The target is small ribosomal subunit protein uS5 from Tremblaya princeps.

Target sequence: MTASTAHGTAARPCHDRLIMLRRVSKVVRGGRVLGFSAHVVTGDGNGSVGLGKGRGKDFSTALQKAGCDARKNMVLARSGKGPLAHESRGRHGATTVVLLPARAGRGIVAGNHVRSVLAAAGITDAVAKRHGSSNPMNVARAAIDGLRRQHQRGEV

Starting minibinder sequence: ETFQEAMRRMLRELEGYPGLKEAKRLFDAWYMSKPIDEDGEEDPNERVARVLEEFLAAYLAKMAAQ

The predicted pose of the binder on its target:
Amino acid sequence: MTASTAHGTAARPCHDRLIMLRRVSKVVRGGRVLGFSAHVVTGDGNGSVGLGKGRGKDFSTALQKAGCDARKNMVLARSGKGPLAHESRGRHGATTVVLLPARAGRGIVAGNHVRSVLAAAGITDAVAKRHGSSNPMNVARAAIDGLRRQHQRGEV
Amino acid sequence: ETFQEAMRRMLRELEGYPGLKEAKRLFDAWYMSKPIDEDGEEDPNERVARVLEEFLAAYLAKMAAQ
């Protein structure tokens, strides 16, 4: 089953994308405490995205926990799929992300973290610019904020 | 090229071999042995996919030699 399963007649697919994966280790006498810390974005390709984080002793556990956390945090950031309707700006902490519409076929021209958020939401063509802090999670949150401003303006 | 696509490929390639749990454990050790991306410049999805491909090639070569 793919993340692109058609909406309306099948279960809504969600796909996780990594924002960050770090090794975590704690050195103890005669022991080992090794593990992973993962941050992911998940999305249904239809405007809903969530950010999550998780830690585990092995690769699979950390990713599973981060994905579970992300699904609990899912919000509808933008209705539907396809190109952006207009320019918007999202902010989180010291990070600002500017989202711009792009021509069909252009793809997503953005930094890694913003690209992951946009792809999870189902955006196929966009240009994004990041200003300020490059903290991966703040960048991702700012990108989501930018997408939410698309949805909020479209209510009229 | 996402880590989910890379993981799916690994599971498909390992379907004919015993010990998926062992393979996952070995992958964890393999990943821990790789250089740290100190600056976070590499796309983590691409990094995981690349490291998985390297692991899978080595693991399958080992299993074929048995």

Every structure and outcome here is a computed prediction, and none has been confirmed by experiment.

## Variant 1: K34Q

Once K34Q is made, the binder is predicted to grip the target about as tightly as its parent, the starting design. Lys34, in the binder's loop, hydrogen-bonds through its backbone to target Arg23, whereas Gln34 only grazes that residue. That bond seems to count for little here, though small packing shifts elsewhere could mask its loss. The edit is not kept.

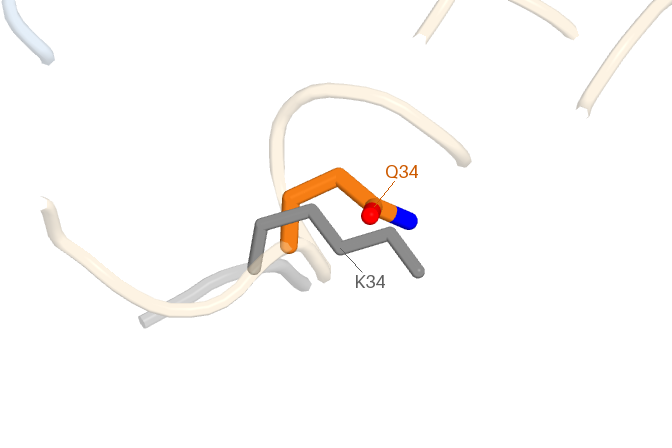
K34Q is shown with the old side chain gray and the new one orange; target residues, blue in close-ups, are too distant to appear here. Here and below, any dashes link polar atoms that lie close in one sampled model; some don't hold up in repeat predictions, and the text doesn't count them.

## Variant 2: D43S

For the D43S variant, predicted affinity falls relative to the parent. Asp43, in the same binder loop, rests against target Asn112, but with serine there is no reliable bound arrangement to inspect. Serine is shorter and uncharged, so lost reach or lost charge could be responsible. Asp43 stays.

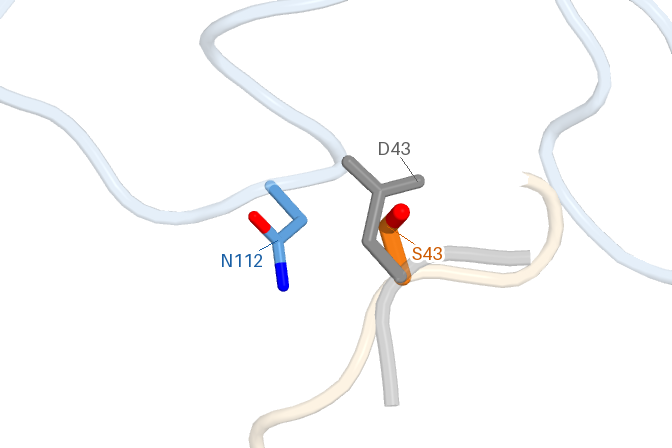
D43S is shown beside target Asn112.

## Variant 3: Y31F

The predicted verdict on Y31F is neutral for binding. Tyr31, on the binder's second helix, packs against target Leu21 and Phe36. Phenylalanine keeps both contacts and also reaches target Phe59, which suggests that the ring matters more than the hydroxyl on this hydrophobic patch. The parent keeps its tyrosine.

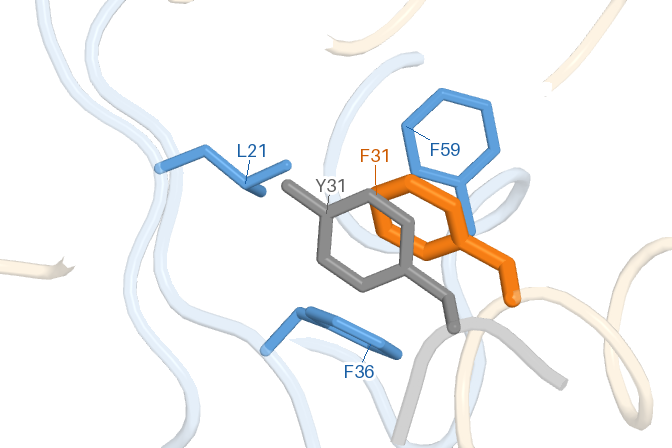
Y31F is shown with target Leu21, Phe36 and Phe59.

## Variant 4: R47V

Bearing R47V, the binder is predicted to bind far more strongly than the parent. Neither arginine nor valine makes a steady target contact from this position on the third helix. Elsewhere, binder Met7 gains target Leu63, and binder Tyr31 gains packing and a backbone hydrogen bond with target Arg23. Binder Gln4, Asp28 and Ile36 lose their packing against target His15, Phe59 and Arg23, respectively.

The effect is presumably indirect. Removing a long, positive side chain may let the binder settle differently against an arginine-rich surface, but the contacts do not establish a cause. R47V is carried forward.

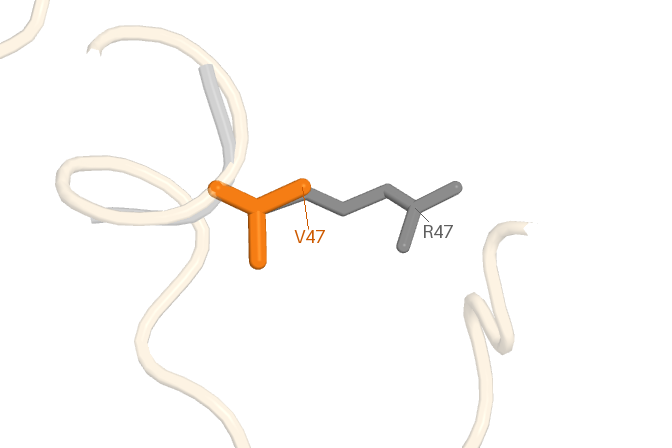
R47V is shown with no target residue near enough to draw.

## Variant 5: A65S

With A65S in place, the binder is expected to hold the target about as tightly as the new parent does. The position lies at the end of the third helix, where neither side chain engages the target. Binder Met7 loses its contact with target Leu63 at no apparent cost. Ala65 is retained.

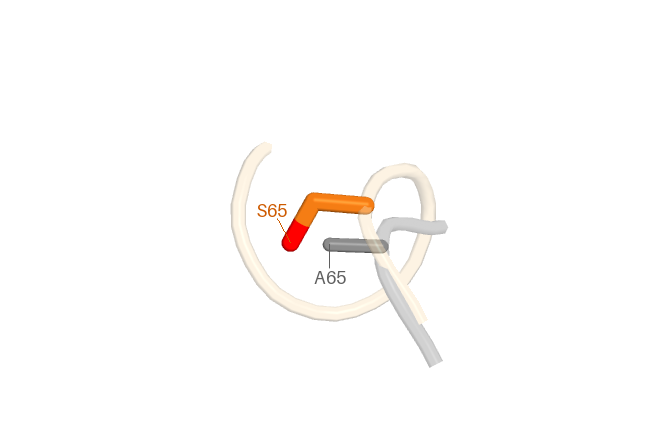
A65S is shown without target residues, as none lies close by.

## Variant 6: N45M

For N45M, computed affinity drops far below the parent's. Asn45, on the binder's third helix, lies against target Arg17 and Leu18 and hydrogen-bonds to the backbone of Leu18. The methionine variant cannot be placed on the target with confidence. A short amide is well suited to the exposed backbone of a strand, and a longer, nonpolar side chain probably leaves that backbone without a partner. The edit is dropped.

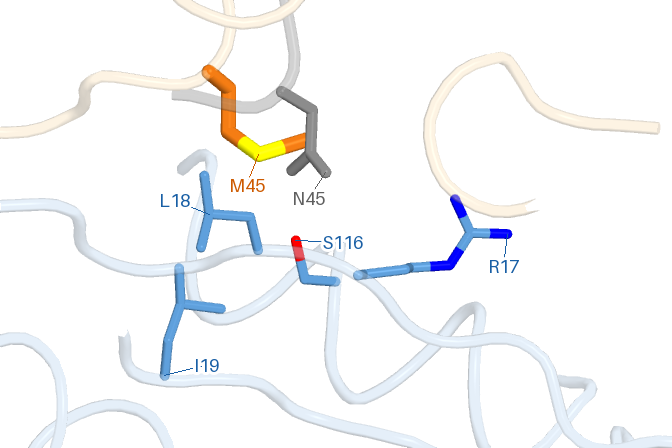
N45M is shown with target Arg17, Leu18, Ile19 and Ser116.

## Variant 7: F3L

F3L is predicted to destabilize binding relative to the parent. Phe3, on the binder's first helix, spreads across target Asp16, Arg17, Leu18 and Leu63, while leucine reaches only the last two. Binder Gln4 also loses its hydrogen bond to the backbone of target Asp16, and binder Met7 leaves target Leu63. The smaller side chain seems to seat this helix less well, and Phe3 stays.

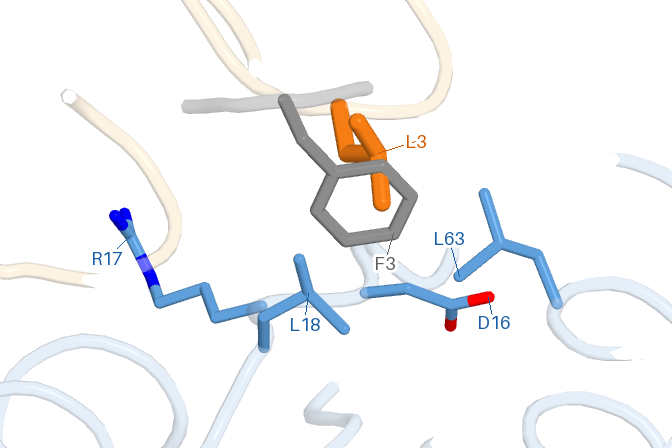
F3L is shown against target Asp16, Arg17, Leu18 and Leu63.

## Variant 8: M7Y

Carrying M7Y, the binder is modelled as binding much more strongly than the parent. Met7, a turn along the first helix from Phe3, touches target Phe59 and Leu63; tyrosine instead lies against Phe59 and Ser60 of the same target helix. Binder Phe3 now meets Phe59 too, giving up target Asp16 and Arg17, and binder Gln4 stops packing against Asp16.

The likely benefit is an aromatic cluster, with binder Phe3, Tyr7 and Phe27 gathered around target Phe59. M7Y joins R47V in the parent.

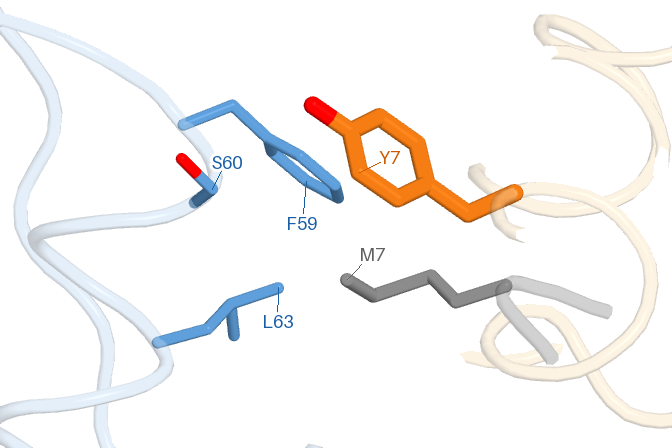
M7Y is shown with target Phe59, Ser60 and Leu63.

## Variant 9: Y31T

Once Y31T is made, the predicted grip is far looser than the parent's. Binder Tyr31 covers target Leu21, Arg23 and Phe36, and its backbone hydrogen-bonds to Arg23. With threonine, the binding geometry becomes uncertain. Since phenylalanine is tolerated in the starting design, the missing ring is the probable cause: threonine is too small to span this patch, and its branched side chain is also less comfortable in a helix. Tyr31 remains.

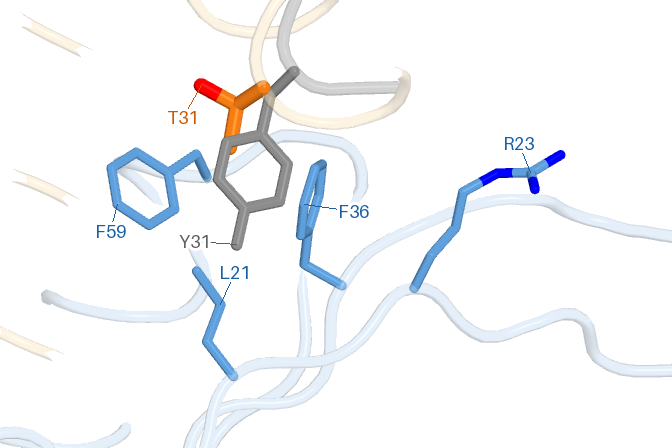
Y31T is shown with target Leu21, Arg23, Phe36 and Phe59.

## Variant 10: K34Q on the current parent

For K34Q, now alongside R47V and M7Y, predicted affinity stays about level with the parent's. This time glutamine preserves the loop's backbone hydrogen bond to target Arg23, an interaction that needs no particular side chain. Binder Asp43 also gains a salt bridge to target Arg115, without a clear overall benefit. The parent is unchanged.

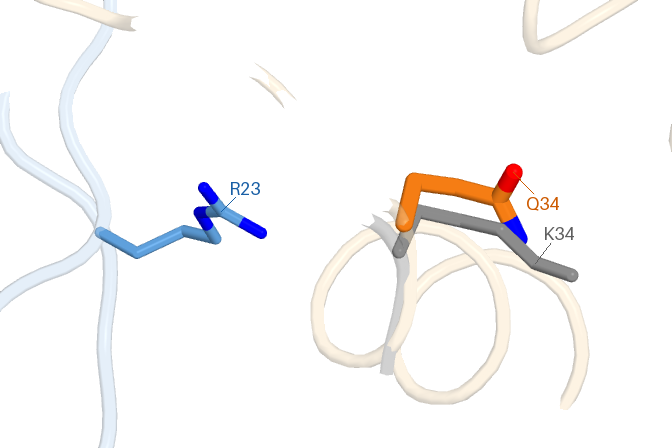
K34Q is shown beside target Arg23.

## Variant 11: D43L

The computed verdict on D43L is strongly destabilizing for binding. The parent's Asp43 contacts target Asn112, whereas the leucine variant finds no convincing position on the target. Leucine branches much as aspartate does but is nonpolar. Taken with serine, this suggests that the loop needs aspartate's chemistry more than bulk. The edit is set aside.

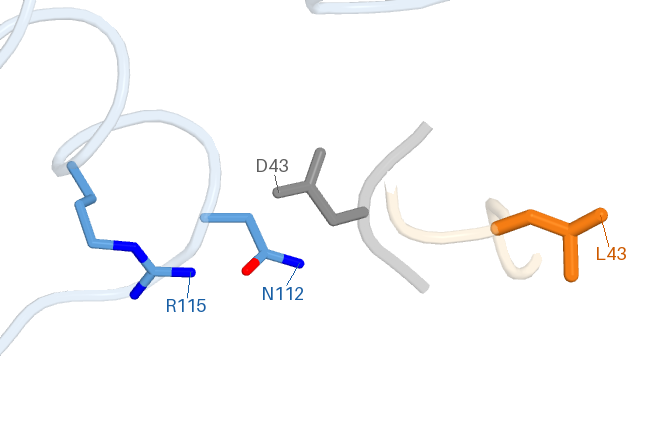
The D43L variant is laid onto the parent's pose, with target Asn112 and Arg115 drawn.

## Variant 12: D28N

Bearing D28N, the binder is expected to bind far less strongly than the parent. Asp28, on the second helix, touches target Phe36 and hydrogen-bonds to the backbone of target Phe59, close to the like charge of target Asp58. Asparagine removes that apparent repulsion, keeps both contacts and packs against Asp58, although binder Gln4 loses its bond to target Asp16.

The local contacts do not explain so large a loss. Possibly the carboxylate is a better partner for the backbone at Phe59, where a target helix begins and negative charge would be welcome. Asp28 stays.

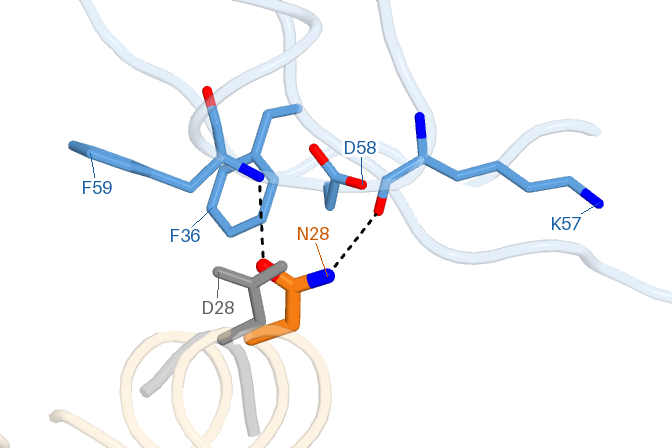
D28N is shown with target Phe36, Lys57, Asp58 and Phe59.

## Variant 13: F3Y

With F3Y made, the binder is predicted to hold the target more loosely than the parent does. Binder Phe3 sits on target Leu18, Phe59 and Leu63. Tyrosine keeps both leucines and adds target Asp16, Arg17 and Val40, but leaves Phe59, while binder Val48 loses target Leu18. The hydroxyl may steer the ring out of the hydrophobic cluster, a loss that broader contact does not repay. The edit is not kept.

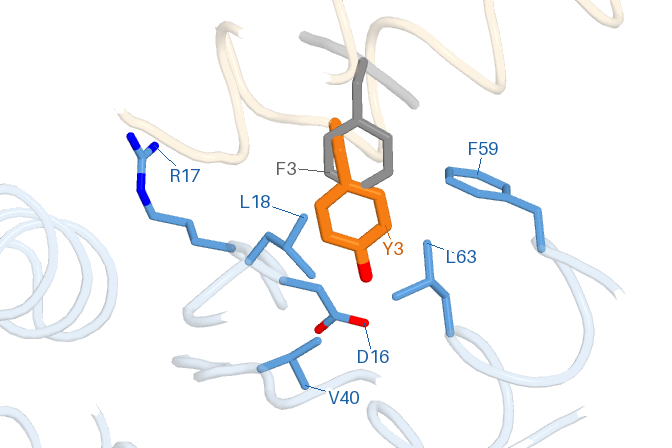
F3Y is shown among target Asp16, Arg17, Leu18, Val40, Phe59 and Leu63.

## Variant 14: D39W

For D39W, modelled affinity falls steeply from the parent's. Asp39, in the binder's loop, forms a salt bridge with target Arg22, and tryptophan merely rests against that arginine. Binder Phe3 also slips from target Phe59 toward Asp16 and Arg17. A large ring appears to be a poor substitute for the charge pair, and Asp39 is retained.

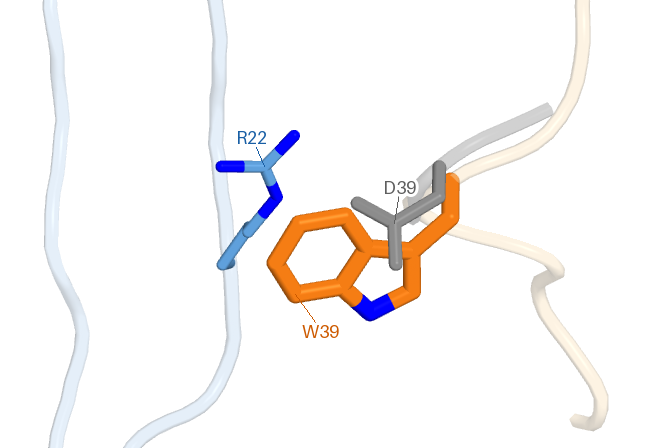
D39W is shown beside target Arg22.

## Variant 15: F3I

F3I comes out as destabilizing for predicted binding. Where the parent's Phe3 packs against target Leu18, Phe59 and Leu63, isoleucine only brushes the last two. Binder Gln4 loses its bond to target Asp16, and binder Val48 loses target Leu18. With leucine and tyrosine also falling short, the site seems to prefer a flat, wholly nonpolar ring. Phe3 remains.

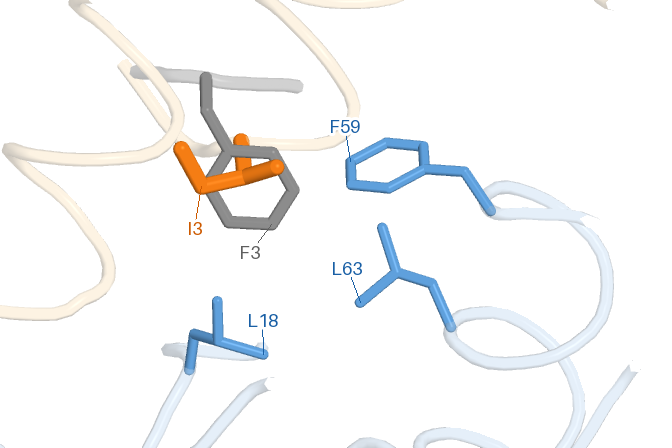
F3I is shown with target Leu18, Phe59 and Leu63.

## Variant 16: D43N

Carrying D43N, the binder is predicted to bind much more weakly than the parent. Asparagine keeps the loop's contact with target Asn112, while binder Phe3 trades target Phe59 for Asp16 and Arg17. Asparagine nearly matches aspartate in shape but, like serine and leucine, lacks its charge. Attraction to nearby target Arg115 is therefore a plausible explanation, although the parent itself shows no steady salt bridge there. Asp43 stays.

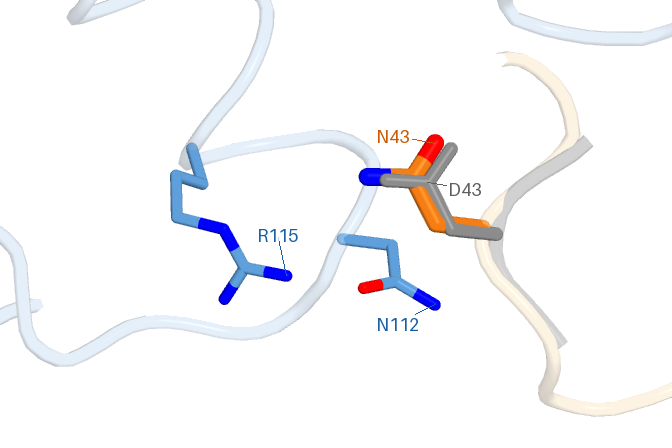
D43N is shown with target Asn112 and Arg115.

## Variant 17: E41Y

Once E41Y is made, the expected grip is far looser than the parent's. Both residues hydrogen-bond to target Asn112 through the binder's loop backbone, so the local contact does not account for the result. Binder Phe3 again moves off target Phe59 onto Asp16 and Arg17. The lost negative charge or an altered loop shape may be responsible. The edit is dropped.

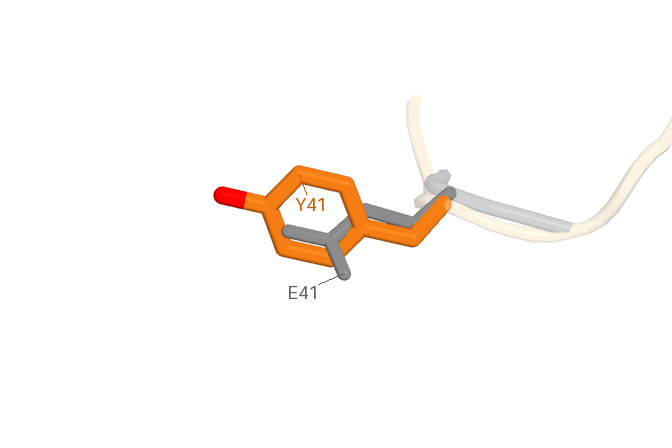
E41Y is shown with no target residue close enough to draw.

## Variant 18: D28Q

For D28Q, predicted affinity falls far below the parent's. Glutamine keeps binder Asp28's contact with target Phe36 and its bond to the backbone of target Phe59. It adds packing against target Asp58 and a bond to the backbone of target Lys57, and binder Tyr7 gains a hydrogen bond to target Ser60. These gains leave the loss unexplained, but both neutral amides fare poorly here, which points to the carboxylate. Asp28 is kept.

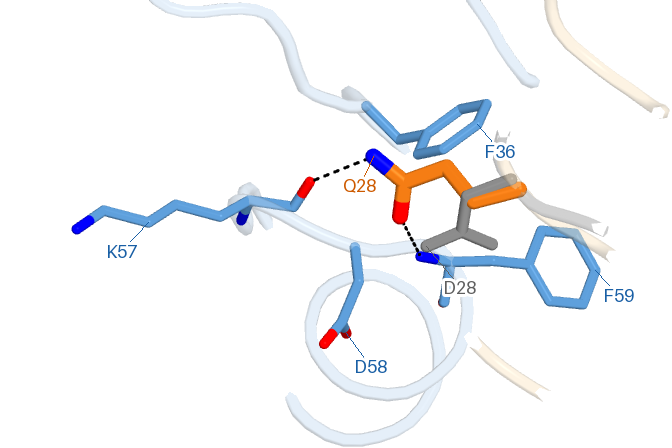
D28Q is shown with target Phe36, Lys57, Asp58 and Phe59.

## The final design and what the target wants

The highest-ranked design carries R47V and M7Y and is predicted to bind far more strongly than the start.

Final sequence: ETFQEAYRRMLRELEGYPGLKEAKRLFDAWYMSKPIDEDGEEDPNEVVARVLEEFLAAYLAKMAAQ

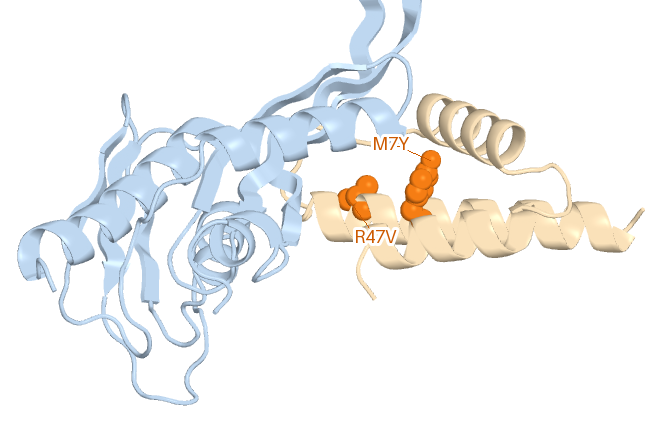
The final complex is shown with the target pale blue, the binder pale orange and the side chains changed by M7Y and R47V as orange spheres.

The predictions favor aromatic cover over the target's hydrophobic surface. Around target Phe59, that means phenylalanine at binder position 3, ahead of leucine, isoleucine or tyrosine, and tyrosine ahead of methionine at 7. Binder Phe27 and Val48 also pack there, though neither is varied. Position 31 appears to need a ring over target Leu21 and Phe36, with the hydroxyl optional.

Among the binder's polar residues, the predictions favor Asn45 against the backbone of target Leu18 and Asp28 against that of target Phe59. They also favor an acidic binder loop, with Asp39 paired to target Arg22, and Glu41 and Asp43 beside target Asn112. Valine is preferred to arginine at binder position 47 despite making no steady contact, while glutamine at 34 and serine at 65 make little difference.

On this evidence, the edits to avoid are those that remove the rings at 3 and 31, put a nonpolar side chain at 45, or neutralize these acidic residues, even when the replacement relieves an apparent repulsion or makes more contacts.